The target was a CRISPR-associated protein of the Csx3 family, from bacteria.

Target sequence: MVRFEVKELSEIDATLVEFEIVDGVLSVEEGFSIELPEVPFDKGVILSGRGPIWFYGRLLHAYHPSRWVAVFDPRLGAVVVASHWRGVSEGTVIPREKLR

Starting antibody Fv: VH: EVQLVQSGAEVKKPGASVKVSCKASGYDFTDSNFHWVRQAPGQGLEWIGGISLFTGGTYYRRKFQGRVTMTADTSTSTVYMELSSLRSEDTAVYYCARRINNYTVGRGGLAYWGQGTLVTVSS VL: DVQVTQSPSSLSASVGDRVTITCRSSQSLLGSSGTNYLSWYLHKPGKAPQLLIYDASNRASGVPDRFSGSGSGTDFTLTISSLQPEDFATYYCLQSLDEEMTFGQGTKVEIK

This is the structural model for those sequences.
Amino acid sequence: MVRFEVKELSEIDATLVEFEIVDGVLSVEEGFSIELPEVPFDKGVILSGRGPIWFYGRLLHAYHPSRWVAVFDPRLGAVVVASHWRGVSEGTVIPREKLR
Amino acid sequence: EVQLVQSGAEVKKPGASVKVSCKASGYDFTDSNFHWVRQAPGQGLEWIGGISLFTGGTYYRRKFQGRVTMTADTSTSTVYMELSSLRSEDTAVYYCARRINNYTVGRGGLAYWGQGTLVTVSS
Amino acid sequence: DVQVTQSPSSLSASVGDRVTITCRSSQSLLGSSGTNYLSWYLHKPGKAPQLLIYDASNRASGVPDRFSGSGSGTDFTLTISSLQPEDFATYYCLQSLDEEMTFGQGTKVEIK
């Protein structure tokens, strides 16, 4: 089972999508049957949570229509992996201090 | 209080370049998006481009692509706009402006403006 | 490219008049977040532009209550409920849906 929390980071125009895989390993069948949170696409999206690489692949694909998509790394902050907005470059690291 | 103070008026010949400065105070310079807007005599406002100090990205109106460069110096809290290959139709008042917050998309408005810099291009 | 067109191009009015200016966009400025990417400005010769309205309907700090913005999608309106002497100026809408922002051509409000 995957739990989602969705938070607005209004100062940077981003939606934080946090997930938690509850009670063990996420199966491929469950990972592709789960309904993902709807988010505004005229903002950025930051994905945060512990999960398998293929599940991050699904999440990134689903949220790719957003202005930009980042993945949270506890050591770095939010790393922008895809962007449709020239003012936010792929490879930009948004510091953890800005994600409050 | 946010203040944007621009460099003084310039007179240039066709084919030259001009570099206008905009010094910012009263806020965290590195979290800002700056924009440049001009008004030629008898014309409306025209957006030229912008620079994000949060991400380092620049974005220019297509008509100015290749002639405009926007840069910043964080040590002096100053943004710059350089316009090259000047023509008489580039005669205008040039304004720098800052967005109300450090938004990463087009939300909000241009809340803070410099006093303007007259650039005159004449032979 | 997103284009915005203002109407009228100019108008004459007296102090105390209600003034309405429209801005029409070539594409919807309404994002999936519900934000309308449109702002309104006042500009007088020799002065910097002044932000009046952002996100279509939000009054900027320090802007008098007589200024209001309305509309969504492609059609937007700036209303001045009771024109004051300091309101004779040129007014501009600005779309900011995409990175290339576009001003309308302006509406000059003159003393009748």

All structures and binding outcomes here were computed, and none was checked by experiment.

## Variant 1

The first mutations were H:G56->T/L:L97->Y (H: and L: mark the sequentially numbered heavy and light chains; target residues have no prefix). H:G56 had no stable contact, and the L:L97 backbone hydrogen-bonded to R67. The pair was predicted to boost binding and became the reference, the design on which further variants were built.

H:T56 hydrogen-bonded to T92 and, through its backbone, to S89, which also gained a backbone bond with H:T55. L:Y97 kept the R67 bond, while L:E100 lost its salt bridge to R86. Better anchoring of CDR-H2 may explain the gain, though neither mutation was tested alone.

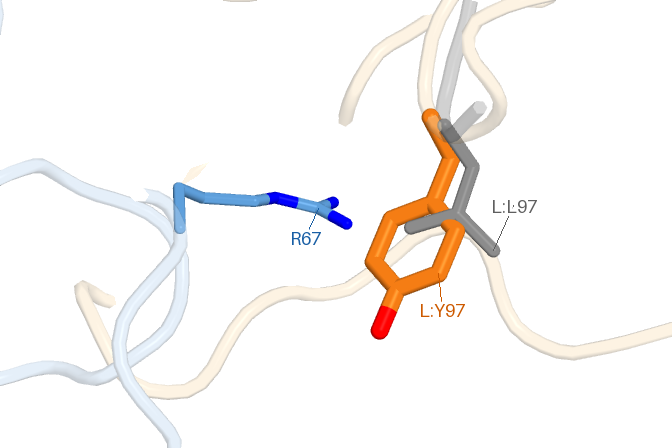
L:L97->Y beside R67, with the old side chain gray, the new one orange and target residues blue. Throughout, dashed lines are the polar contacts of just the one model drawn; only those that persist from model to model count as bonds in the text.

## Variant 2

H:V105->D/H:R107->N/L:Y37->F replaced a valine lying against D13, R67 and W85, an arginine salt-bridged to D13, and a tyrosine hydrogen-bonded to D42. Predicted binding diminished sharply, and no reliable pose emerged. Removing a positive charge and a hydroxyl while adding an acid probably suited these two target aspartates poorly.

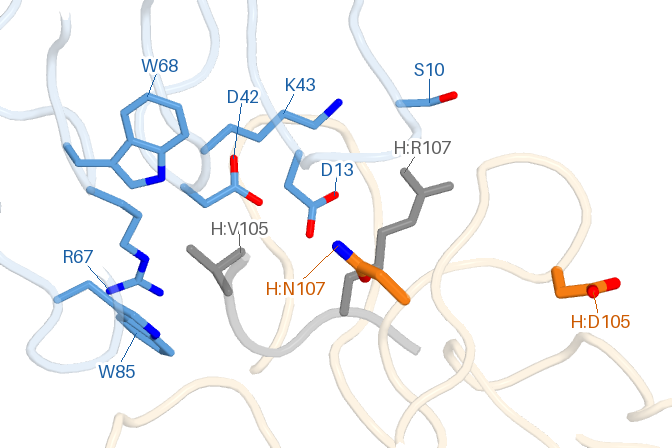
H:V105->D/H:R107->N overlaid on the reference pose, near D13, D42, R67 and W85.

## Variant 3

Next came H:F54->L/H:T55->F/H:V105->P. H:F54 had rested against I12 and K98, and H:V105 against D13, R67 and W85. The H:T55 side chain had touched V88 and T92 and bonded to the G87 backbone. These mutations were predicted to boost binding and were carried forward as the new reference.

H:F55 packed against W68, V88 and I94, keeping its backbone bonds to S89 and T92. H:L54 only grazed the target, and H:P105 retained W85. An aromatic ring covering a hydrophobic patch plausibly outweighed the lost contacts, although its contribution was not isolated.

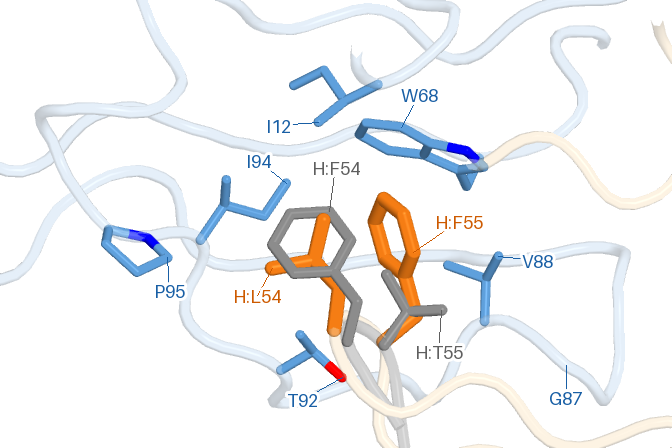
H:F54->L/H:T55->F with I12, W68, V88 and I94.

## Variant 4

In H:S52->I/H:Y103->W/L:S33->I, the original residues had respectively brushed G87, leaned on I12, and touched P40 while hydrogen-bonding to D42. The combination was predicted to diminish binding greatly. The complex could not be modelled with confidence, perhaps because three larger side chains crowded the site and a hydroxyl partner for D42 disappeared.

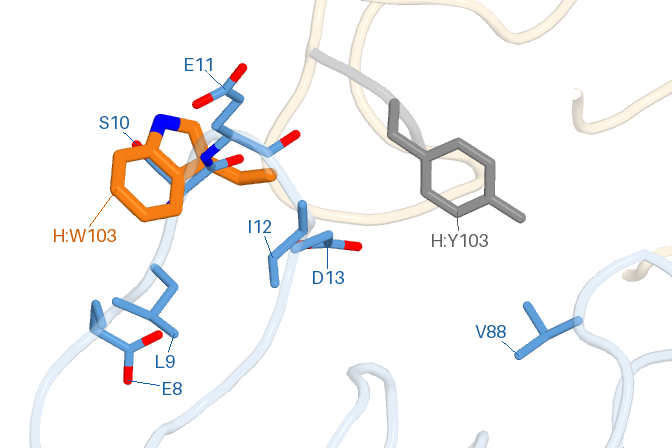
H:Y103->W overlaid on the reference pose, near E11, I12 and D13.

## Variant 5

L:S33->Y/L:Y97->Q changed the serine at P40 and D42 and the tyrosine whose backbone held R67. Modelled binding was much diminished. L:Q97 preserved the backbone bond, but L:Y33 left D42 for contacts with E8, T15, P40 and K43, and H:R107 lost its salt bridges to D13 and D42. The bulky ring may have shifted the antibody.

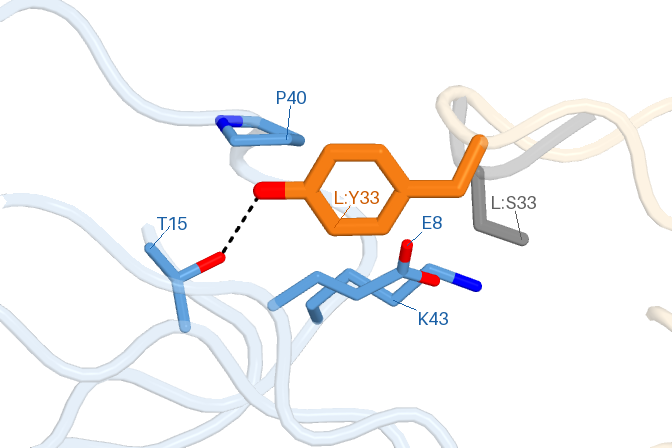
L:S33->Y with E8, T15, P40 and K43, the reference binder overlaid on the new pose.

## Variant 6

Before H:T56->R/H:N101->S/H:T104->P, H:T56 had bonded to S89 and T92, H:N101 had no lasting contact, and H:T104 had touched D13. The set was predicted to diminish binding severely. H:R56 kept only the S89 bond, neither H:S101 nor H:P104 engaged the target, and H:P105 and H:R107 lost contacts too. Consecutive prolines may have distorted CDR-H3.

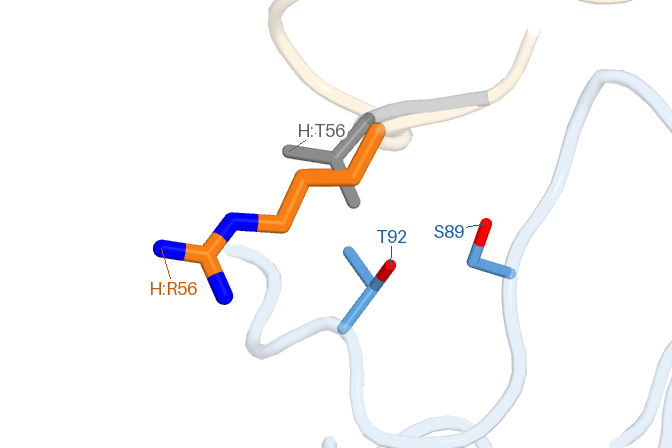
H:T56->R beside S89 and T92.

## Variant 7

H:Y103->D/H:R107->A/L:S32->K removed a ring on I12, the arginine bridging D13 and D42, and a serine bonded to D42 and the F41 backbone. Together they strongly diminished predicted binding. H:D103 made no stable contact, H:A107 scarcely reached the target, and L:K32 touched P40, holding D42 only by its backbone. A new salt bridge from H:R99 to D13 apparently could not compensate.

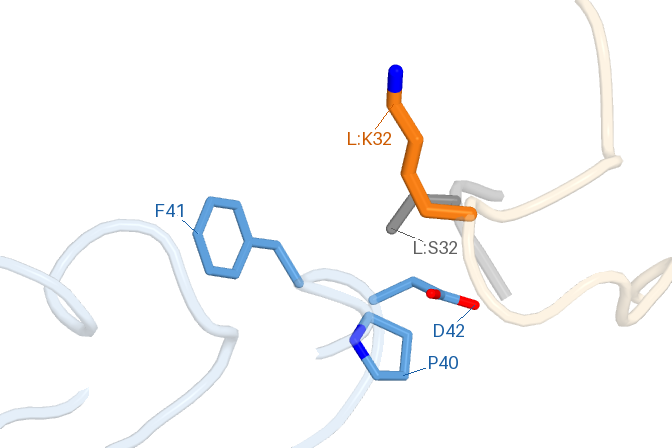
L:S32->K beside P40, F41 and D42.

## Variant 8

H:T56->N/H:G57->S/L:Y97->W altered the threonine bonded to S89 and T92, a glycine skimming R86, G87 and S89, and the tyrosine at R67. Binding was predicted to diminish. H:S57 bonded to the G87 backbone and L:W97 added packing on D42, but H:N56 lost both bonds and H:F55 lost its bond to S89. That lost network probably mattered more than the additions.

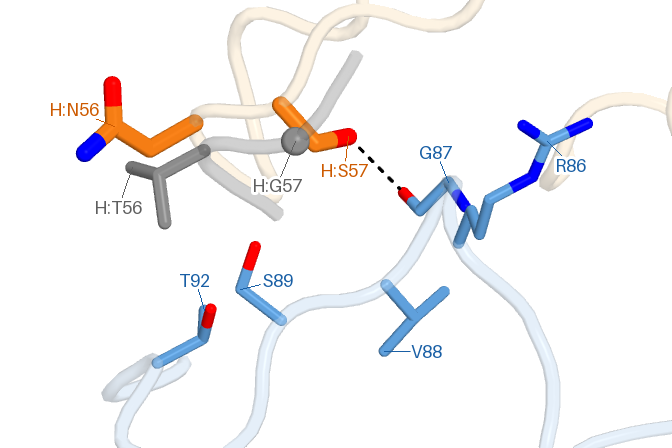
H:T56->N/H:G57->S with G87, S89 and T92.

## Variant 9

In H:T104->N/L:E99->W, the threonine had touched D13, while the glutamate had lain against W85 and R86 and bonded to the backbones of R86 and G87. The prediction was greatly diminished binding. H:N104 gained a hydrogen bond to D13, but H:R107 lost its D42 salt bridge. L:W99 kept only the packing, presumably because tryptophan cannot accept hydrogen bonds as a carboxylate does.

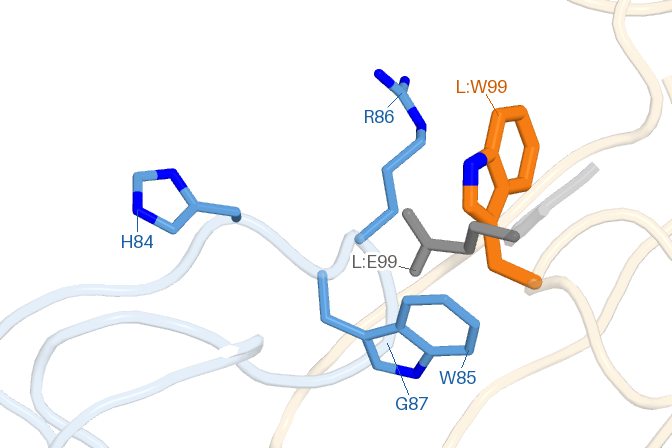
L:E99->W beside W85, R86 and G87.

## Variant 10

H:Y103->H/L:G31->R/L:S96->N exchanged the ring on I12 and two small residues lightly touching D42 and R67, respectively. They were predicted to diminish binding steeply. Without a dependable pose, contacts could not explain the result, though crowding around the light chain was one possibility.

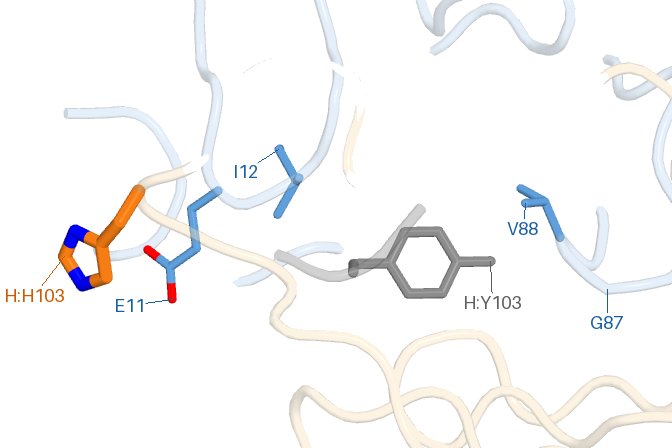
H:Y103->H overlaid on the reference pose, near E11 and I12.

## Variant 11

H:F55->Y/H:R107->Y put tyrosines in place of the ring on W68, V88 and I94 and the arginine paired with D13 and D42. This diminished computed binding. H:Y55 kept its contacts and added a bond to the I12 backbone, whereas H:Y107 traded both salt bridges for a hydrogen bond to R67. The missing charge seemed the likelier cause.

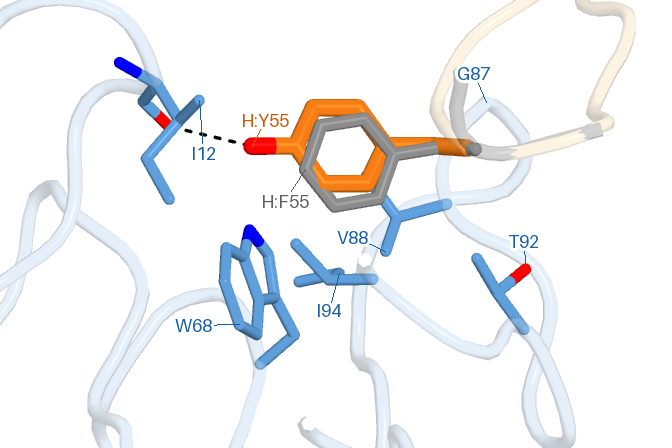
H:F55->Y with I12, W68, V88 and I94.

## Variant 12

H:T56->R/H:T104->Y/L:T35->I replaced three threonines: the first bonded to S89 and T92, the second touching D13, and the third without a steady partner. Expected binding diminished substantially. H:R56 exchanged T92 for the G91 backbone, H:Y104 moved onto I12, and L:I35 stayed unengaged. H:P105 lost W85 and H:R107 lost D13, suggesting that CDR-H3 had been displaced.

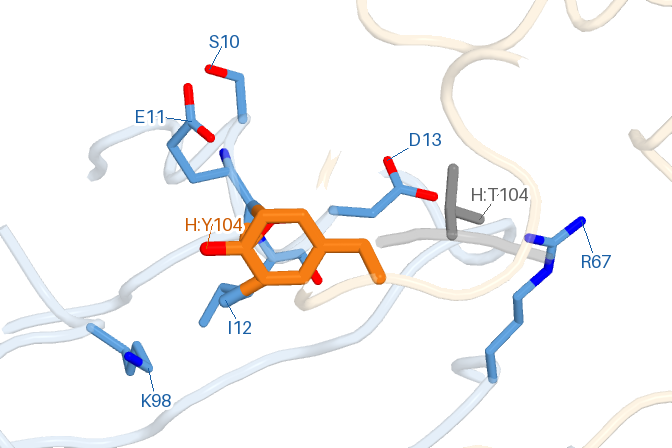
H:T104->Y near E11, I12 and D13.

## Variant 13

H:F55->Y/H:Y103->K changed the rings lying on the W68 patch and on I12. The pair was predicted to diminish binding. H:Y55 again added a bond to the I12 backbone, and H:K103 formed a salt bridge with E11 but approached K98. Charge repulsion, or the cost of burying the new hydroxyl, could have outweighed these gains.

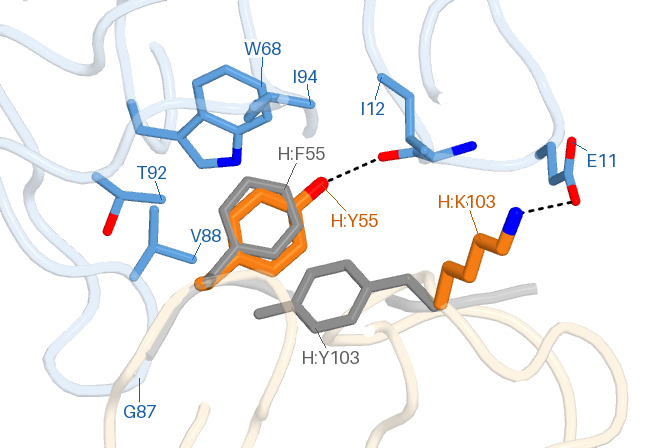
H:F55->Y/H:Y103->K with E11, I12, W68 and I94.

## Variant 14

Before H:L54->F/L:G31->S/L:Y97->L, the leucine had grazed I12, T92 and P95, the glycine had brushed D42, and the tyrosine's backbone had held R67. Binding diminished in the prediction. H:F54 packed against I12, P95 and K98, and L:S31 remained peripheral, but L:L97 lost the R67 bond. Salt bridges from H:D31 to K98 and H:R107 to D42 also vanished, so the extra packing may have come at a polar cost.

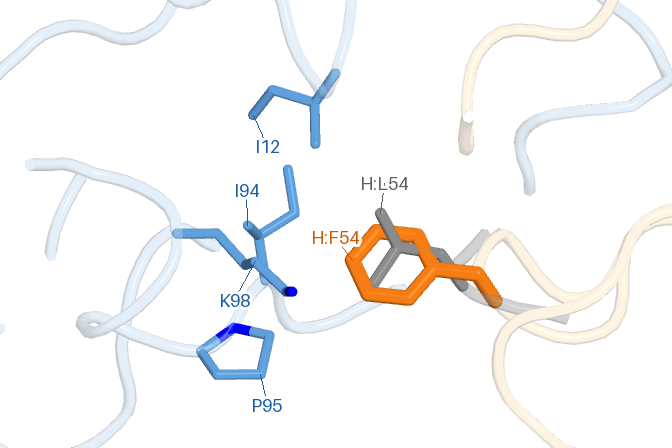
H:L54->F beside I12, P95 and K98.

## Variant 15

H:G57->R/L:G31->I placed large side chains on two glycines, one skimming R86, G87 and S89 and the other D42. The mutations were predicted to diminish binding drastically, and no trustworthy pose was found. Either site may have lacked room or needed glycine's backbone flexibility.

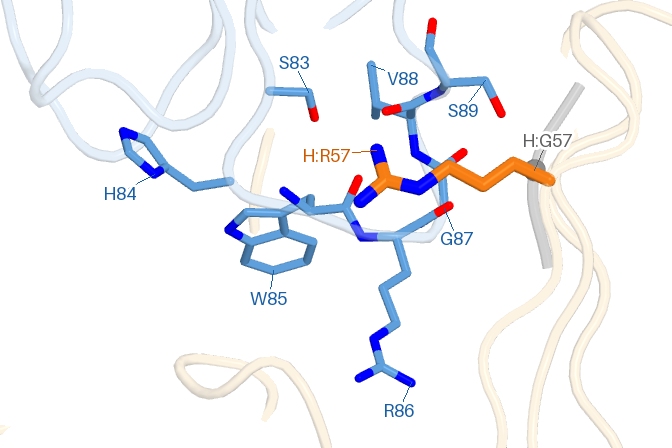
H:G57->R overlaid on the reference pose, near R86, G87 and S89.

## Variant 16

H:S52->Q/L:S32->K/L:S96->W enlarged three serines. L:S32 had bonded to F41 and D42, while H:S52 and L:S96 had just reached G87 and R67. Modelled binding diminished markedly. The antibody's placement became uncertain, possibly through added bulk and the loss of the L:S32 hydroxyl.

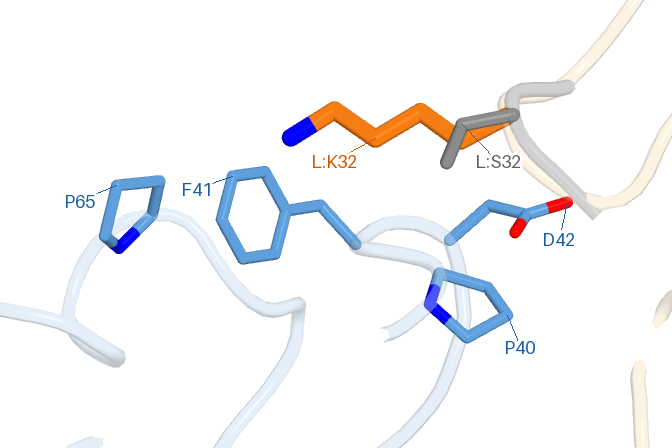
L:S32->K overlaid on the reference pose, near P40, F41 and D42.

## Variant 17

H:T104->P/L:S32->K replaced the threonine on D13 and the serine bonded to F41 and D42. This was predicted to diminish binding by a wide margin, leaving no credible pose. Both mutations had accompanied large losses before, consistent with a distorted CDR-H3 and a weakened hold on D42, but neither was tested alone.

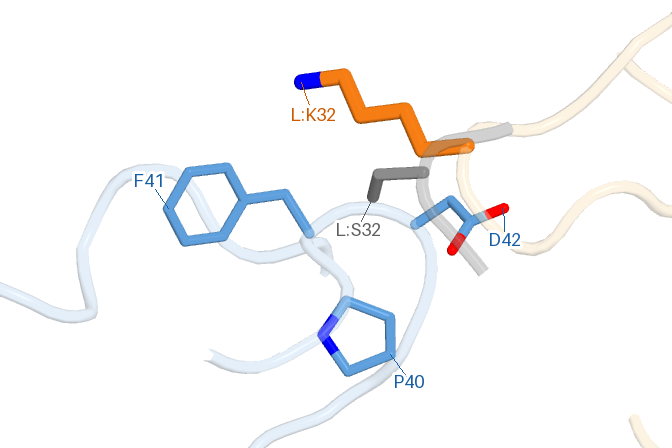
L:S32->K with P40, F41 and D42.

## What the predictions favored

Variant 3 was the best design overall, carrying H:F54->L/H:T55->F/H:G56->T/H:V105->P/L:L97->Y. Together these mutations were predicted to boost binding greatly over the start, although the modelled interface was only moderately confident.

Final sequence: VH: EVQLVQSGAEVKKPGASVKVSCKASGYDFTDSNFHWVRQAPGQGLEWIGGISLLFTGTYYRRKFQGRVTMTADTSTSTVYMELSSLRSEDTAVYYCARRINNYTPGRGGLAYWGQGTLVTVSS VL: DVQVTQSPSSLSASVGDRVTITCRSSQSLLGSSGTNYLSWYLHKPGKAPQLLIYDASNRASGVPDRFSGSGSGTDFTLTISSLQPEDFATYYCLQSYDEEMTFGQGTKVEIK

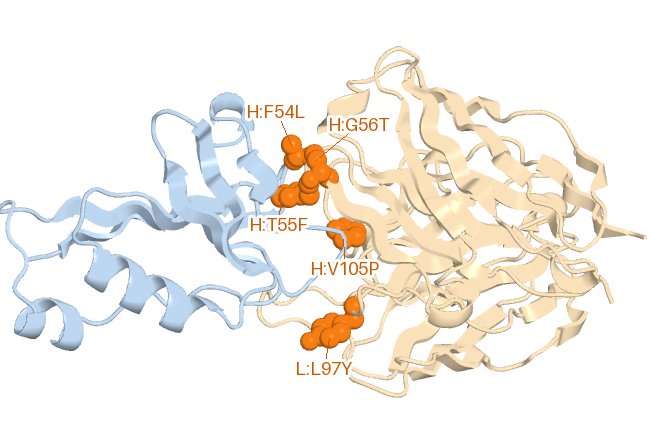
The final complex, with the target pale blue, the binder pale orange and side chains differing from the start as orange spheres.

Because mutations always came in groups, the preferences of single positions remained inferences. In CDR-H2, the predictions favored phenylalanine at H:55 against W68, V88 and I94, and threonine at H:56 bonding to T92, with both backbones held at S89. In CDR-H3 they favored tyrosine at H:103 on I12, threonine at H:104 on D13, proline at H:105 on W85, and a positive arginine at H:107 between D13 and D42. Acidic H:D31 complemented K98.

On the light chain, they favored the hydroxyls of L:S32, L:S33 and L:Y37 around D42, a backbone bond from L:Y97 to R67, and a carboxylate at L:99 for the backbones of R86 and G87.

They disfavored variants that removed the H:R107 charge, replaced those hydrogen-bonding side chains, put a second proline at H:104, or enlarged the small residues at H:52, H:57, L:31 and L:96. New contacts elsewhere seldom made up for disturbing the networks at D13, D42 and S89.